Side-chain swaps in an antibody Fv modelled against a UPF0235 protein

The target is UPF0235 protein A2W00_00375 from unclassified Candidatus Eisenbacteria, possibly a single domain of it: MSARIAVRVHPGARRAGLQGWRDDGALRIAVAAPPEGGRANRALLELLSDVLGVRRSALTLVRGASARDKVVDVRGLEAAELRRRIAVALREQEGGASD

The starting Fv, with its heavy chain (HC) and light chain (LC) each numbered sequentially, is: VH: EVQLQQSGPELVQPGASVKISCKTSGYAFFLFSIHWVKQSHGKSLEWIGGIQIALGQISYKQSFKDKATLTVDKSSSTAYMELNSLTSEDSAVYYCATLNRGYWGQGTLVTVSA VL: DILLTQSPAILSVSPGERVSFSCRASQSVSDYLHWFQQRINGSPRLLIEYTTELVSGIPSRFSGSGSGTDFTLTINSVESEDIADYYCQQYFGLPATFGSGTKLEIK

Co-folded model of the target and the binder:
């Protein structure tokens, strides 16, 4: 089983992190790595590996290798569980701040 | 820049337990995982396990499932590894690390003496 | 588990010589292969990430190459401060695994 996630990548950021969902359903993600040489793509997949709790080998960049809008396939998760894990990570990222 | 500060060396008797701490700084603690590595005989590096902090997911190498327990305290940005039922074979240096980013703690020497 | 095989176990060279360290993976790790140095009584220090990317603050005499299953760390002109153990490491798959290391000695 697998699920796909659309992402919008901001390379060259001062800090890596999740920046929330866009209205079109894509997840905004900042990476510190620059875009050239595939470095932003590697940083994206490593961040998702950590956030989703899956092996790096479970992640495949299936669209957008040279574009900011990308699609990642995630083996071993259903779509609902993938979204649940993203929601947990977003909440934990915010939890030190307030509310 | 991430820094990992580990607790100091432990000298313990066989059958005891120890809990090693790993305090992190400089990075979003919640988004990533902390891994633990055993180094025996000054050369062998062996992955013990890791904790995905945001999810609370814990993975162990099979040989360490009954030996190690990984936890976190999110309020202090500190990860912990407890080793139980210690024997002389557990004497080693133990590291915490963010393996995908290459940051390593300074290591904690555990010596199990008779 | 992805096995990383390092060879040789010991390299003994004179100052100024070029030296290469080999790491072979039992299956492809793409370019997710990292190299680190460990001096006596020291903790591991990352030198090269993602096969070829030199970490900030690491001398330019260090370089990395390879892909897939065959990887090489090179020191272009060895200095006495380079006496250490050198390890390759992958985190492409779980569990994370390490090579057994290559010790660099200076004659």

All structures and binding outcomes here are computed, and none is measured.

The first variant is HC p.Ala28Thr/p.Gln52Phe/p.Gly102Ser. Gln52, in CDR-H2, rests against target Gly53, while Ala28 in CDR-H1 and Gly102 in CDR-H3 have no lasting target contact. The variant is a better predicted binder and becomes the parent sequence. Thr28 hydrogen-bonds to target Arg15, Phe52 covers target Asp50 as well as Gly53, and Ser102 stays clear. The added bond and the broader aromatic surface may both help, but their effects cannot be separated.

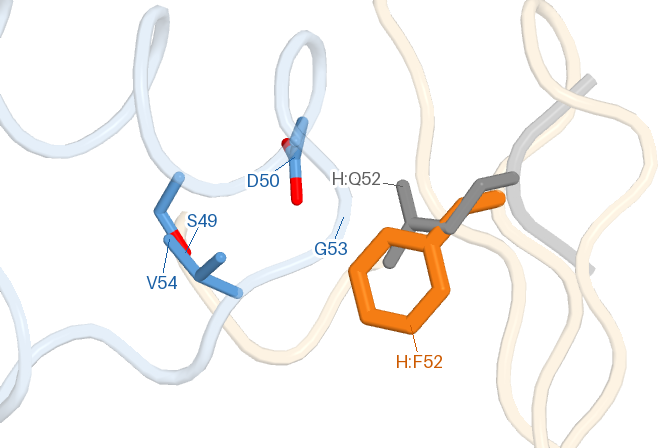
HC p.Gln52Phe beside target Ser49, Asp50, Gly53 and Val54, with the old side chain gray, the new one orange and the target blue. In every panel, a dashed line is a polar contact in that particular model; some don't hold up in repeat predictions, and the text doesn't count them.

HC p.Ser33Asn replaces a CDR-H1 serine that hydrogen-bonds to target Asp50. Predicted binding is weaker, so serine stays. Asparagine also bonds to Asp50 and presses against it, but HC Gln57 loses a hydrogen bond to the backbone of target Gly53. The larger side chain may shift the neighbouring loop.

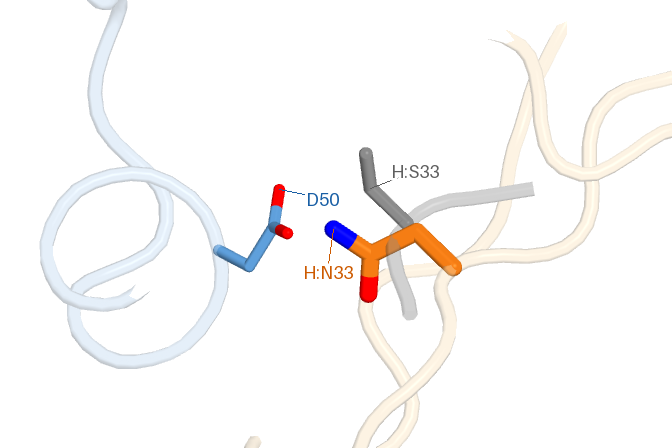
HC p.Ser33Asn with target Asp50.

Next comes HC p.Leu55Ile with LC p.Tyr50Asp/p.Gly93Asn. Leu55, in CDR-H2, nestles among target Leu52, Arg85 and Val88. Tyr50, in CDR-L2, lies against target Arg42 and hydrogen-bonds to Glu46, and Gly93, in CDR-L3, grazes target Arg55 and Ser57. This is a large predicted loss, and the swaps are dropped. The complex cannot be modelled reliably. A differently branched side chain in the hydrophobic patch, or an acid facing target Glu46, could be responsible.

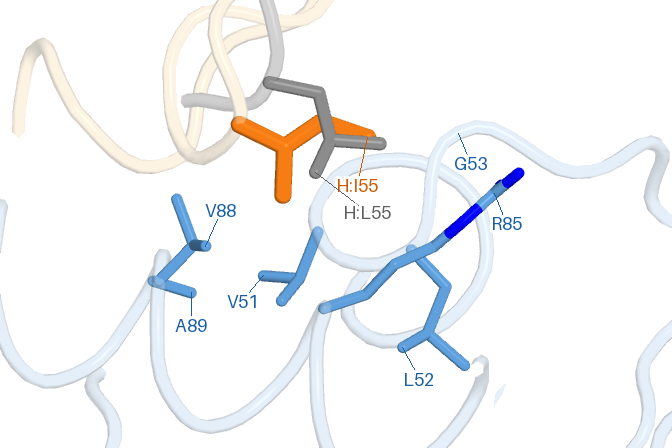
HC p.Leu55Ile with target Val51, Leu52, Gly53, Arg85, Val88 and Ala89.

HC p.Ile34Met changes a CDR-H1 residue with no persistent target contact. It comes out far ahead in the prediction and joins the parent sequence. Methionine does not reach the target either, yet HC Phe32 gains contact with target Ala16 and Leu47, and the HC Ser33 backbone bonds to target Asp50, although LC Tyr32 leaves target Arg42. Position 34 usually points into the antibody core, so the flexible methionine probably lets the loop seat more closely.

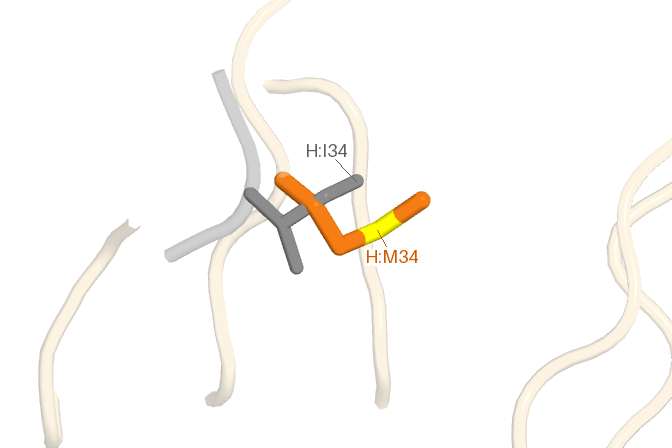
HC p.Ile34Met, with no target residue near enough to draw.

LC p.Tyr91Glu alters a CDR-L3 tyrosine that only brushes target Asp50 and Arg56. The variant is predicted to bind much worse and is set aside. Glutamate finds no stable partner, LC Glu49 now lies near the like-charged target Glu46, and HC Phe30, Phe32 and Ser33 lose contacts with target Ala89, Ala16 and Asp50 respectively. Repulsion from this acidic part of the target is a likely cause.

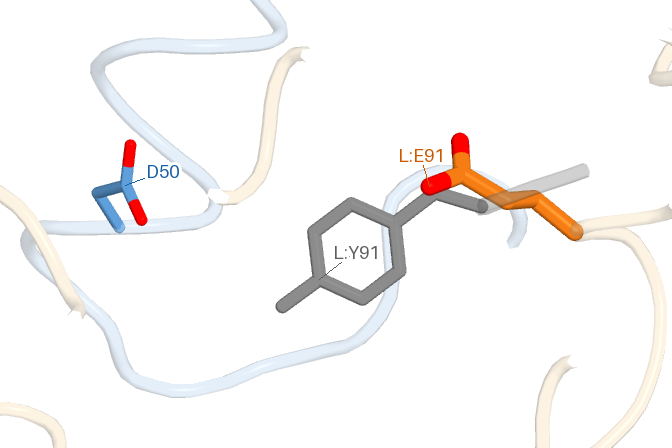
LC p.Tyr91Glu with target Asp50.

In HC p.Leu31Asp, the original CDR-H1 leucine leans on target Leu18. Predicted binding is far weaker, and leucine is retained. No dependable pose emerges. The site is largely hydrophobic, and a carboxylate there would probably give up its surrounding water for little in return.

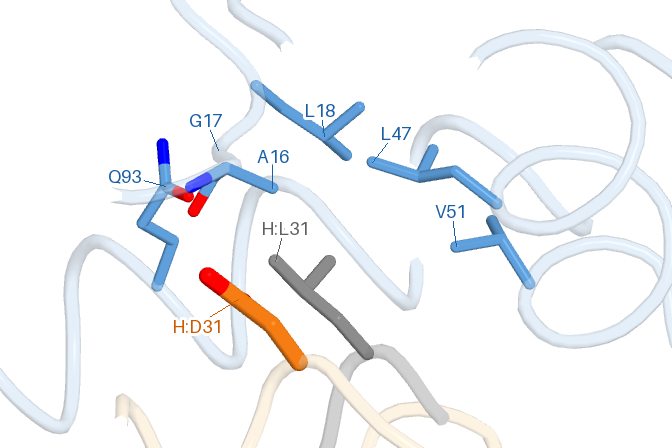
HC p.Leu31Asp laid onto the parent's pose, with target Ala16, Gly17, Leu18, Leu47, Val51 and Gln93.

LC p.Asp31Thr/p.Tyr50Trp/p.Phe92Tyr spans the light-chain loops. Asp31 forms a salt bridge with target Arg42, and Tyr50 touches Arg42 and bonds to target Glu46. Phe92 lies against target Ser57 and makes backbone hydrogen bonds with it and Arg56. The result is a much poorer predicted binder, leaving the parent sequence unchanged. Thr31 loses hold of the target, Trp50 touches Arg42 and Glu46 without the hydrogen bond, and Tyr92 keeps Ser57 but not Arg56. The lost polar pairings may together explain the decline.

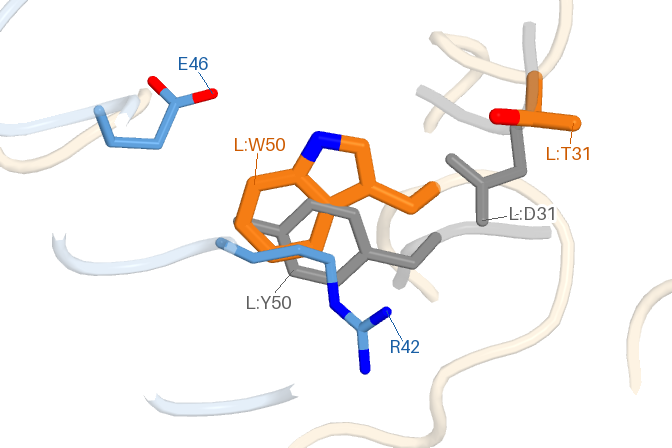
LC p.Tyr50Trp/p.Asp31Thr with target Arg42 and Glu46.

Another variant combines HC p.Thr28Glu with LC p.Tyr32Asn/p.Gly93Asn. Thr28 now only skims target Arg15 and Ala16, and Gly93 skims target Arg55. Tyr32, in CDR-L1, lies along target Arg56 and hydrogen-bonds to it. The combination falls far behind in the prediction and is discarded. Its placement on the target is uncertain. Losing the ring against the arginine is a plausible cost, though Asn93 also appeared in the earlier mixed-chain variant and could contribute to both results.

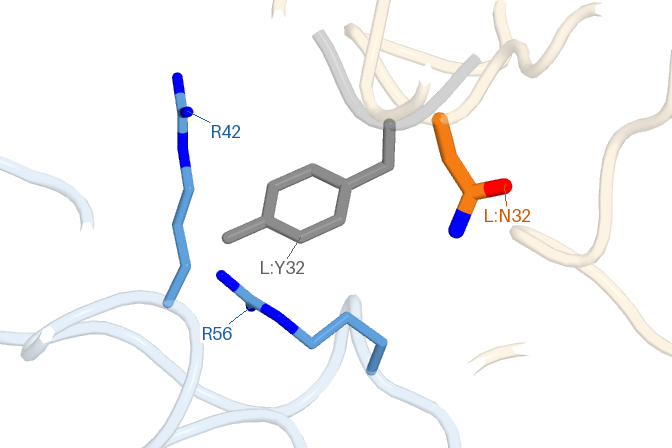
LC p.Tyr32Asn laid onto the parent's pose, with target Arg42 and Arg56.

HC p.Ala54Arg is tested with LC p.Glu53Tyr/p.Gly93Glu. Ala54, in CDR-H2, sits at the edge of contact with target Val88, Ala89 and Glu92. Glu53, in CDR-L2, forms a salt bridge with target Arg42, and Gly93 is just within reach of target Arg55. A large predicted loss follows, and none of the swaps is kept. Arg54 bonds to the backbone of target Val51 and Arg85, Tyr53 bonds to target Gly37 and Arg42, and Glu93 pairs with Arg55. However, HC residues 30, 32 and 33 lose contacts, suggesting that the new interactions come at the expense of CDR-H1.

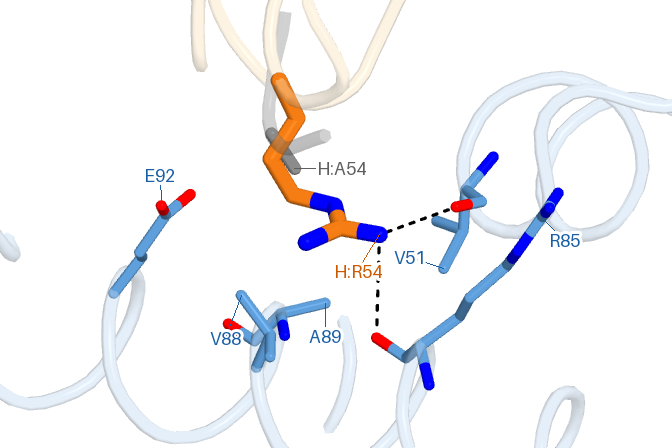
HC p.Ala54Arg with target Val51, Arg85, Val88, Ala89 and Glu92.

HC p.Ala54Tyr/p.Asn100Tyr with LC p.Asp31Gly changes the same alanine, the aspartate paired with target Arg42, and a CDR-H3 asparagine that hydrogen-bonds to target Ser49, Asp50 and the Glu46 backbone. This variant is predicted to bind far worse and is not carried forward. Tyr54 reaches target Val51, Tyr100 keeps only the Ser49 bond, and Gly31 has no partner. HC Phe30 and Phe32 lose contacts too. Crowding and lost polar bonds are both possible causes.

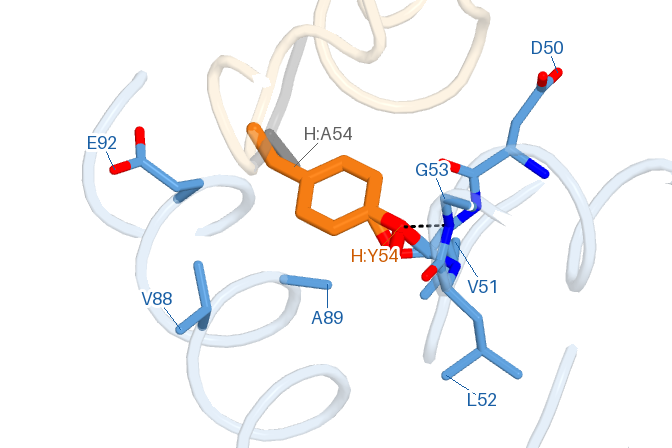
HC p.Ala54Tyr with target Asp50, Val51, Leu52, Gly53, Val88, Ala89 and Glu92.

HC p.Phe30Val swaps a CDR-H1 ring that lies across target Ala89, Glu92 and Gln93. The prediction shows a gain, and valine enters the parent sequence. Val30 touches only Glu92, but neighbouring HC Leu31 now reaches target Gly17, Leu47 and Gln93. The smaller residue seems to let that leucine settle deeper.

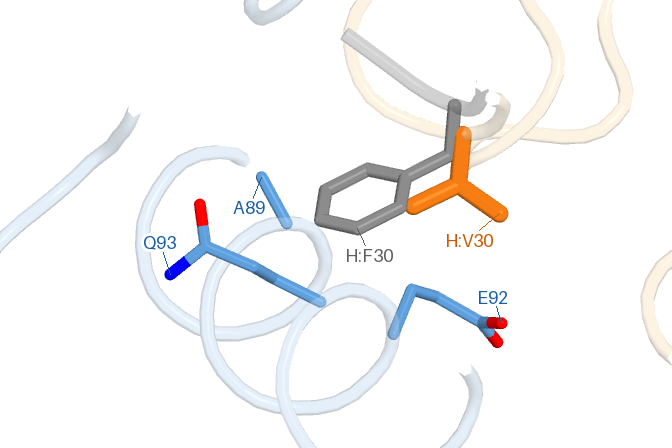
HC p.Phe30Val with target Ala89, Glu92 and Gln93.

HC p.Ala54Phe isolates the alanine, which now rests against target Ala89 and Glu92. Predicted binding is much weaker, so alanine remains. The ring adds target Val51 and Gln93 to its contacts, but HC Leu55 loses target Val88, and HC Phe32 and Ser33 lose packing against target Ala16 and Asp50. As with arginine and tyrosine, bulk here appears to prop the surfaces apart.

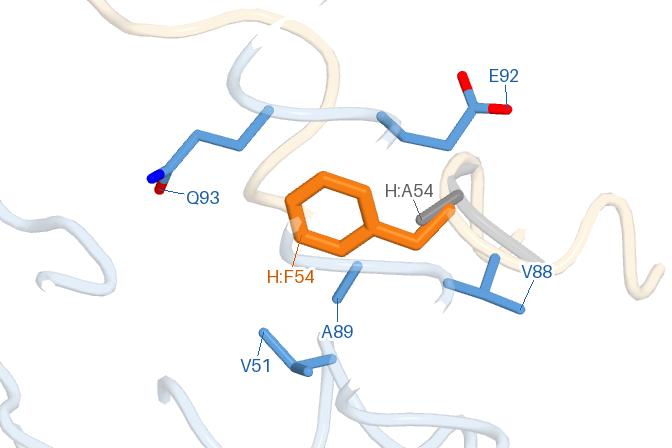
HC p.Ala54Phe with target Val51, Val88, Ala89, Glu92 and Gln93.

HC p.Val30Tyr replaces the valine touching target Glu92. It is a poorer predicted binder, and valine is kept. Tyrosine hydrogen-bonds to target Glu92 and Gln93, while HC Leu31 loses target Leu47 and Gln93, and HC Ala54 loses Glu92. As with phenylalanine, the ring seems to hinder the leucine, and the added bonds do not compensate.

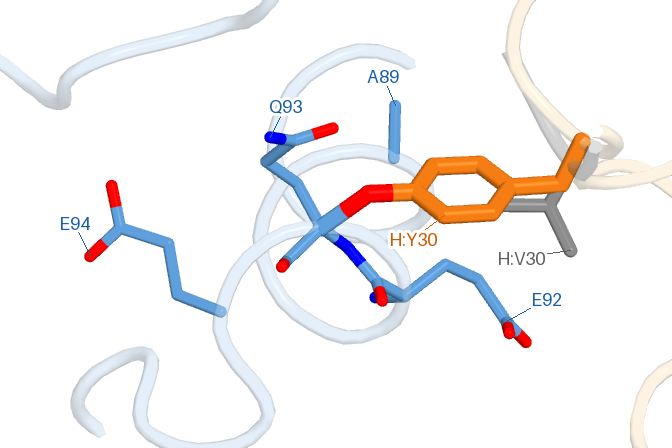
HC p.Val30Tyr with target Ala89, Glu92, Gln93 and Glu94.

HC p.Ile53Leu concerns a CDR-H2 residue with no regular target contact. It comes out far behind in the prediction, and isoleucine stays. Leucine also misses the target. HC Thr28 gains a bond to the backbone of target Ala16, while HC Ala54 loses target Glu92 and LC Phe92 loses a bond to target Ser57. Altered loop support is possible, but these contacts hardly explain so large an effect.

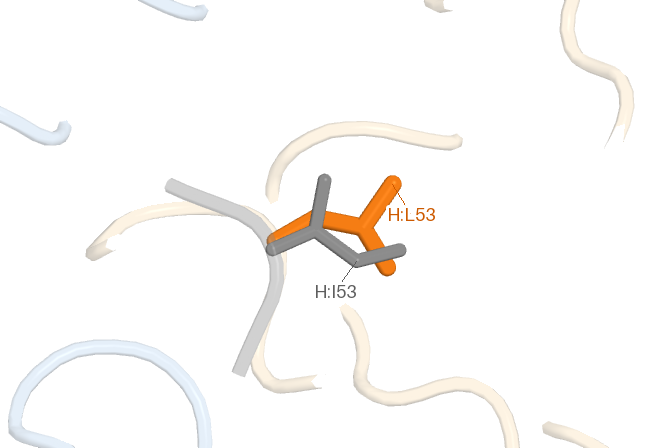
HC p.Ile53Leu, with no target residue close enough to show.

HC p.Gly26Ala/p.Leu31Phe is paired with LC p.Leu54Pro. Gly26, in CDR-H1, grazes target Arg15, and Leu31 fits among target Gly17, Leu18, Leu47 and Gln93. Leu54, in CDR-L2, has no lasting contact. Binding is predicted to be much worse, and the parent sequence stands. Phe31 trades target Leu47 for Val51, HC Phe32 loses target Ala16, and neither Ala26 nor Pro54 engages the target. The ring may fit poorly, though removing a glycine or adding a proline could also distort a loop.

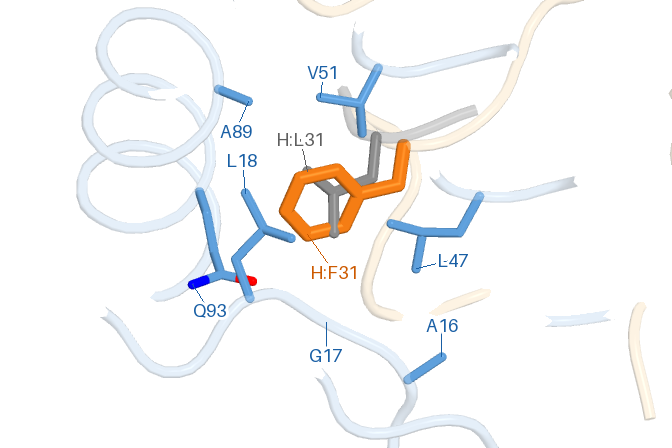
HC p.Leu31Phe with target Ala16, Gly17, Leu18, Leu47, Val51, Ala89 and Gln93.

LC p.Phe92Tyr, now alone, changes the residue that lies against target Ser57 and bonds to it through the backbone. Predicted binding is about the same, and phenylalanine is retained. Tyrosine keeps the packing and a backbone bond, although LC Asp31 loses its salt bridge to target Arg42. The hydroxyl seems tolerated, which points to the other swaps in the earlier light-chain triple.

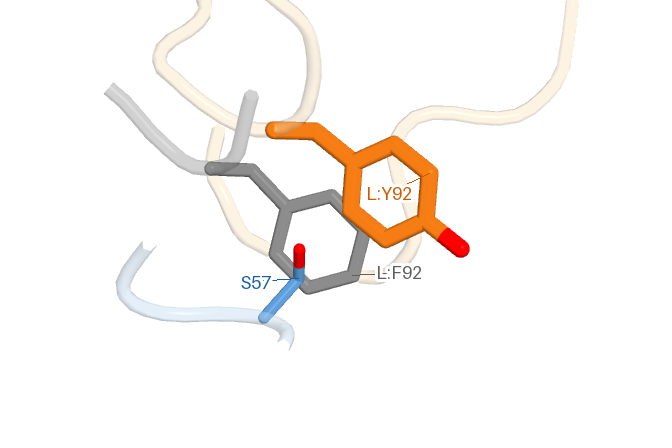
LC p.Phe92Tyr with target Ser57.

LC p.Tyr91Lys revisits the tyrosine that lightly touches target Asp50 and Arg56. The variant comes out level in the prediction and is not adopted. Lysine merely brushes Arg56. The ring thus appears dispensable, and glutamate's cost here more likely came from its negative charge.

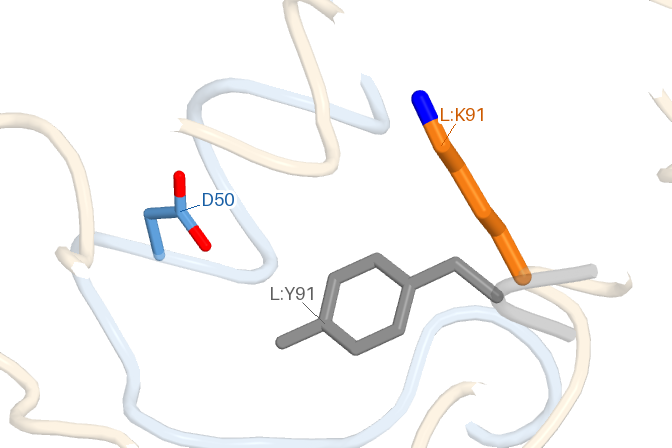
LC p.Tyr91Lys with target Asp50.

The best design carries HC p.Ala28Thr/p.Phe30Val/p.Ile34Met/p.Gln52Phe/p.Gly102Ser and the original LC. It has a confidently modelled interface and is a far better predicted binder than the starting Fv. Its sequence is: VH: EVQLQQSGPELVQPGASVKISCKTSGYTFVLFSMHWVKQSHGKSLEWIGGIFIALGQISYKQSFKDKATLTVDKSSSTAYMELNSLTSEDSAVYYCATLNRSYWGQGTLVTVSA VL: DILLTQSPAILSVSPGERVSFSCRASQSVSDYLHWFQQRINGSPRLLIEYTTELVSGIPSRFSGSGSGTDFTLTINSVESEDIADYYCQQYFGLPATFGSGTKLEIK

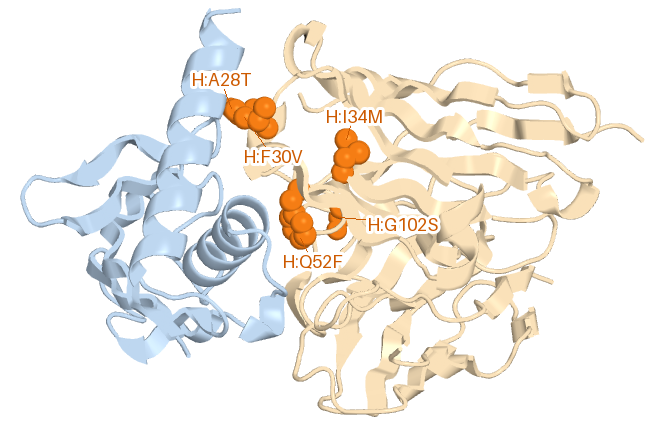
The final complex, with the target pale blue, the binder pale orange and the changed side chains as orange spheres.

For this target, the predictions favor closely seated heavy-chain loops. Hydrophobic HC Leu31 and Phe32 cover target Ala16 to Leu18 and Leu47, and HC Leu55 meets target Leu52, Arg85 and Val88. Valine at HC 30 and alanine at HC 54 appear to leave room for that fit, with methionine at 34 and isoleucine at 53 preferred behind it. Target Asp50 takes hydrogen bonds from compact HC Ser33 and Asn100, with HC Phe52 alongside, and HC Lys74 pairs with target Glu92.

In the light chain, the favored design offers acidic Asp31 and Glu53 to target Arg42, Tyr50 to target Glu46, Tyr32 to target Arg56, and an aromatic residue at 92 to target Ser57. Most of these were changed only in combination, so their individual importance is uncertain. The predictions disfavor acids at HC 31 and LC 91, rings at HC 30, and enlargement at HC 33 or 54. An added contact is unlikely to help if it pushes its neighbours off the target.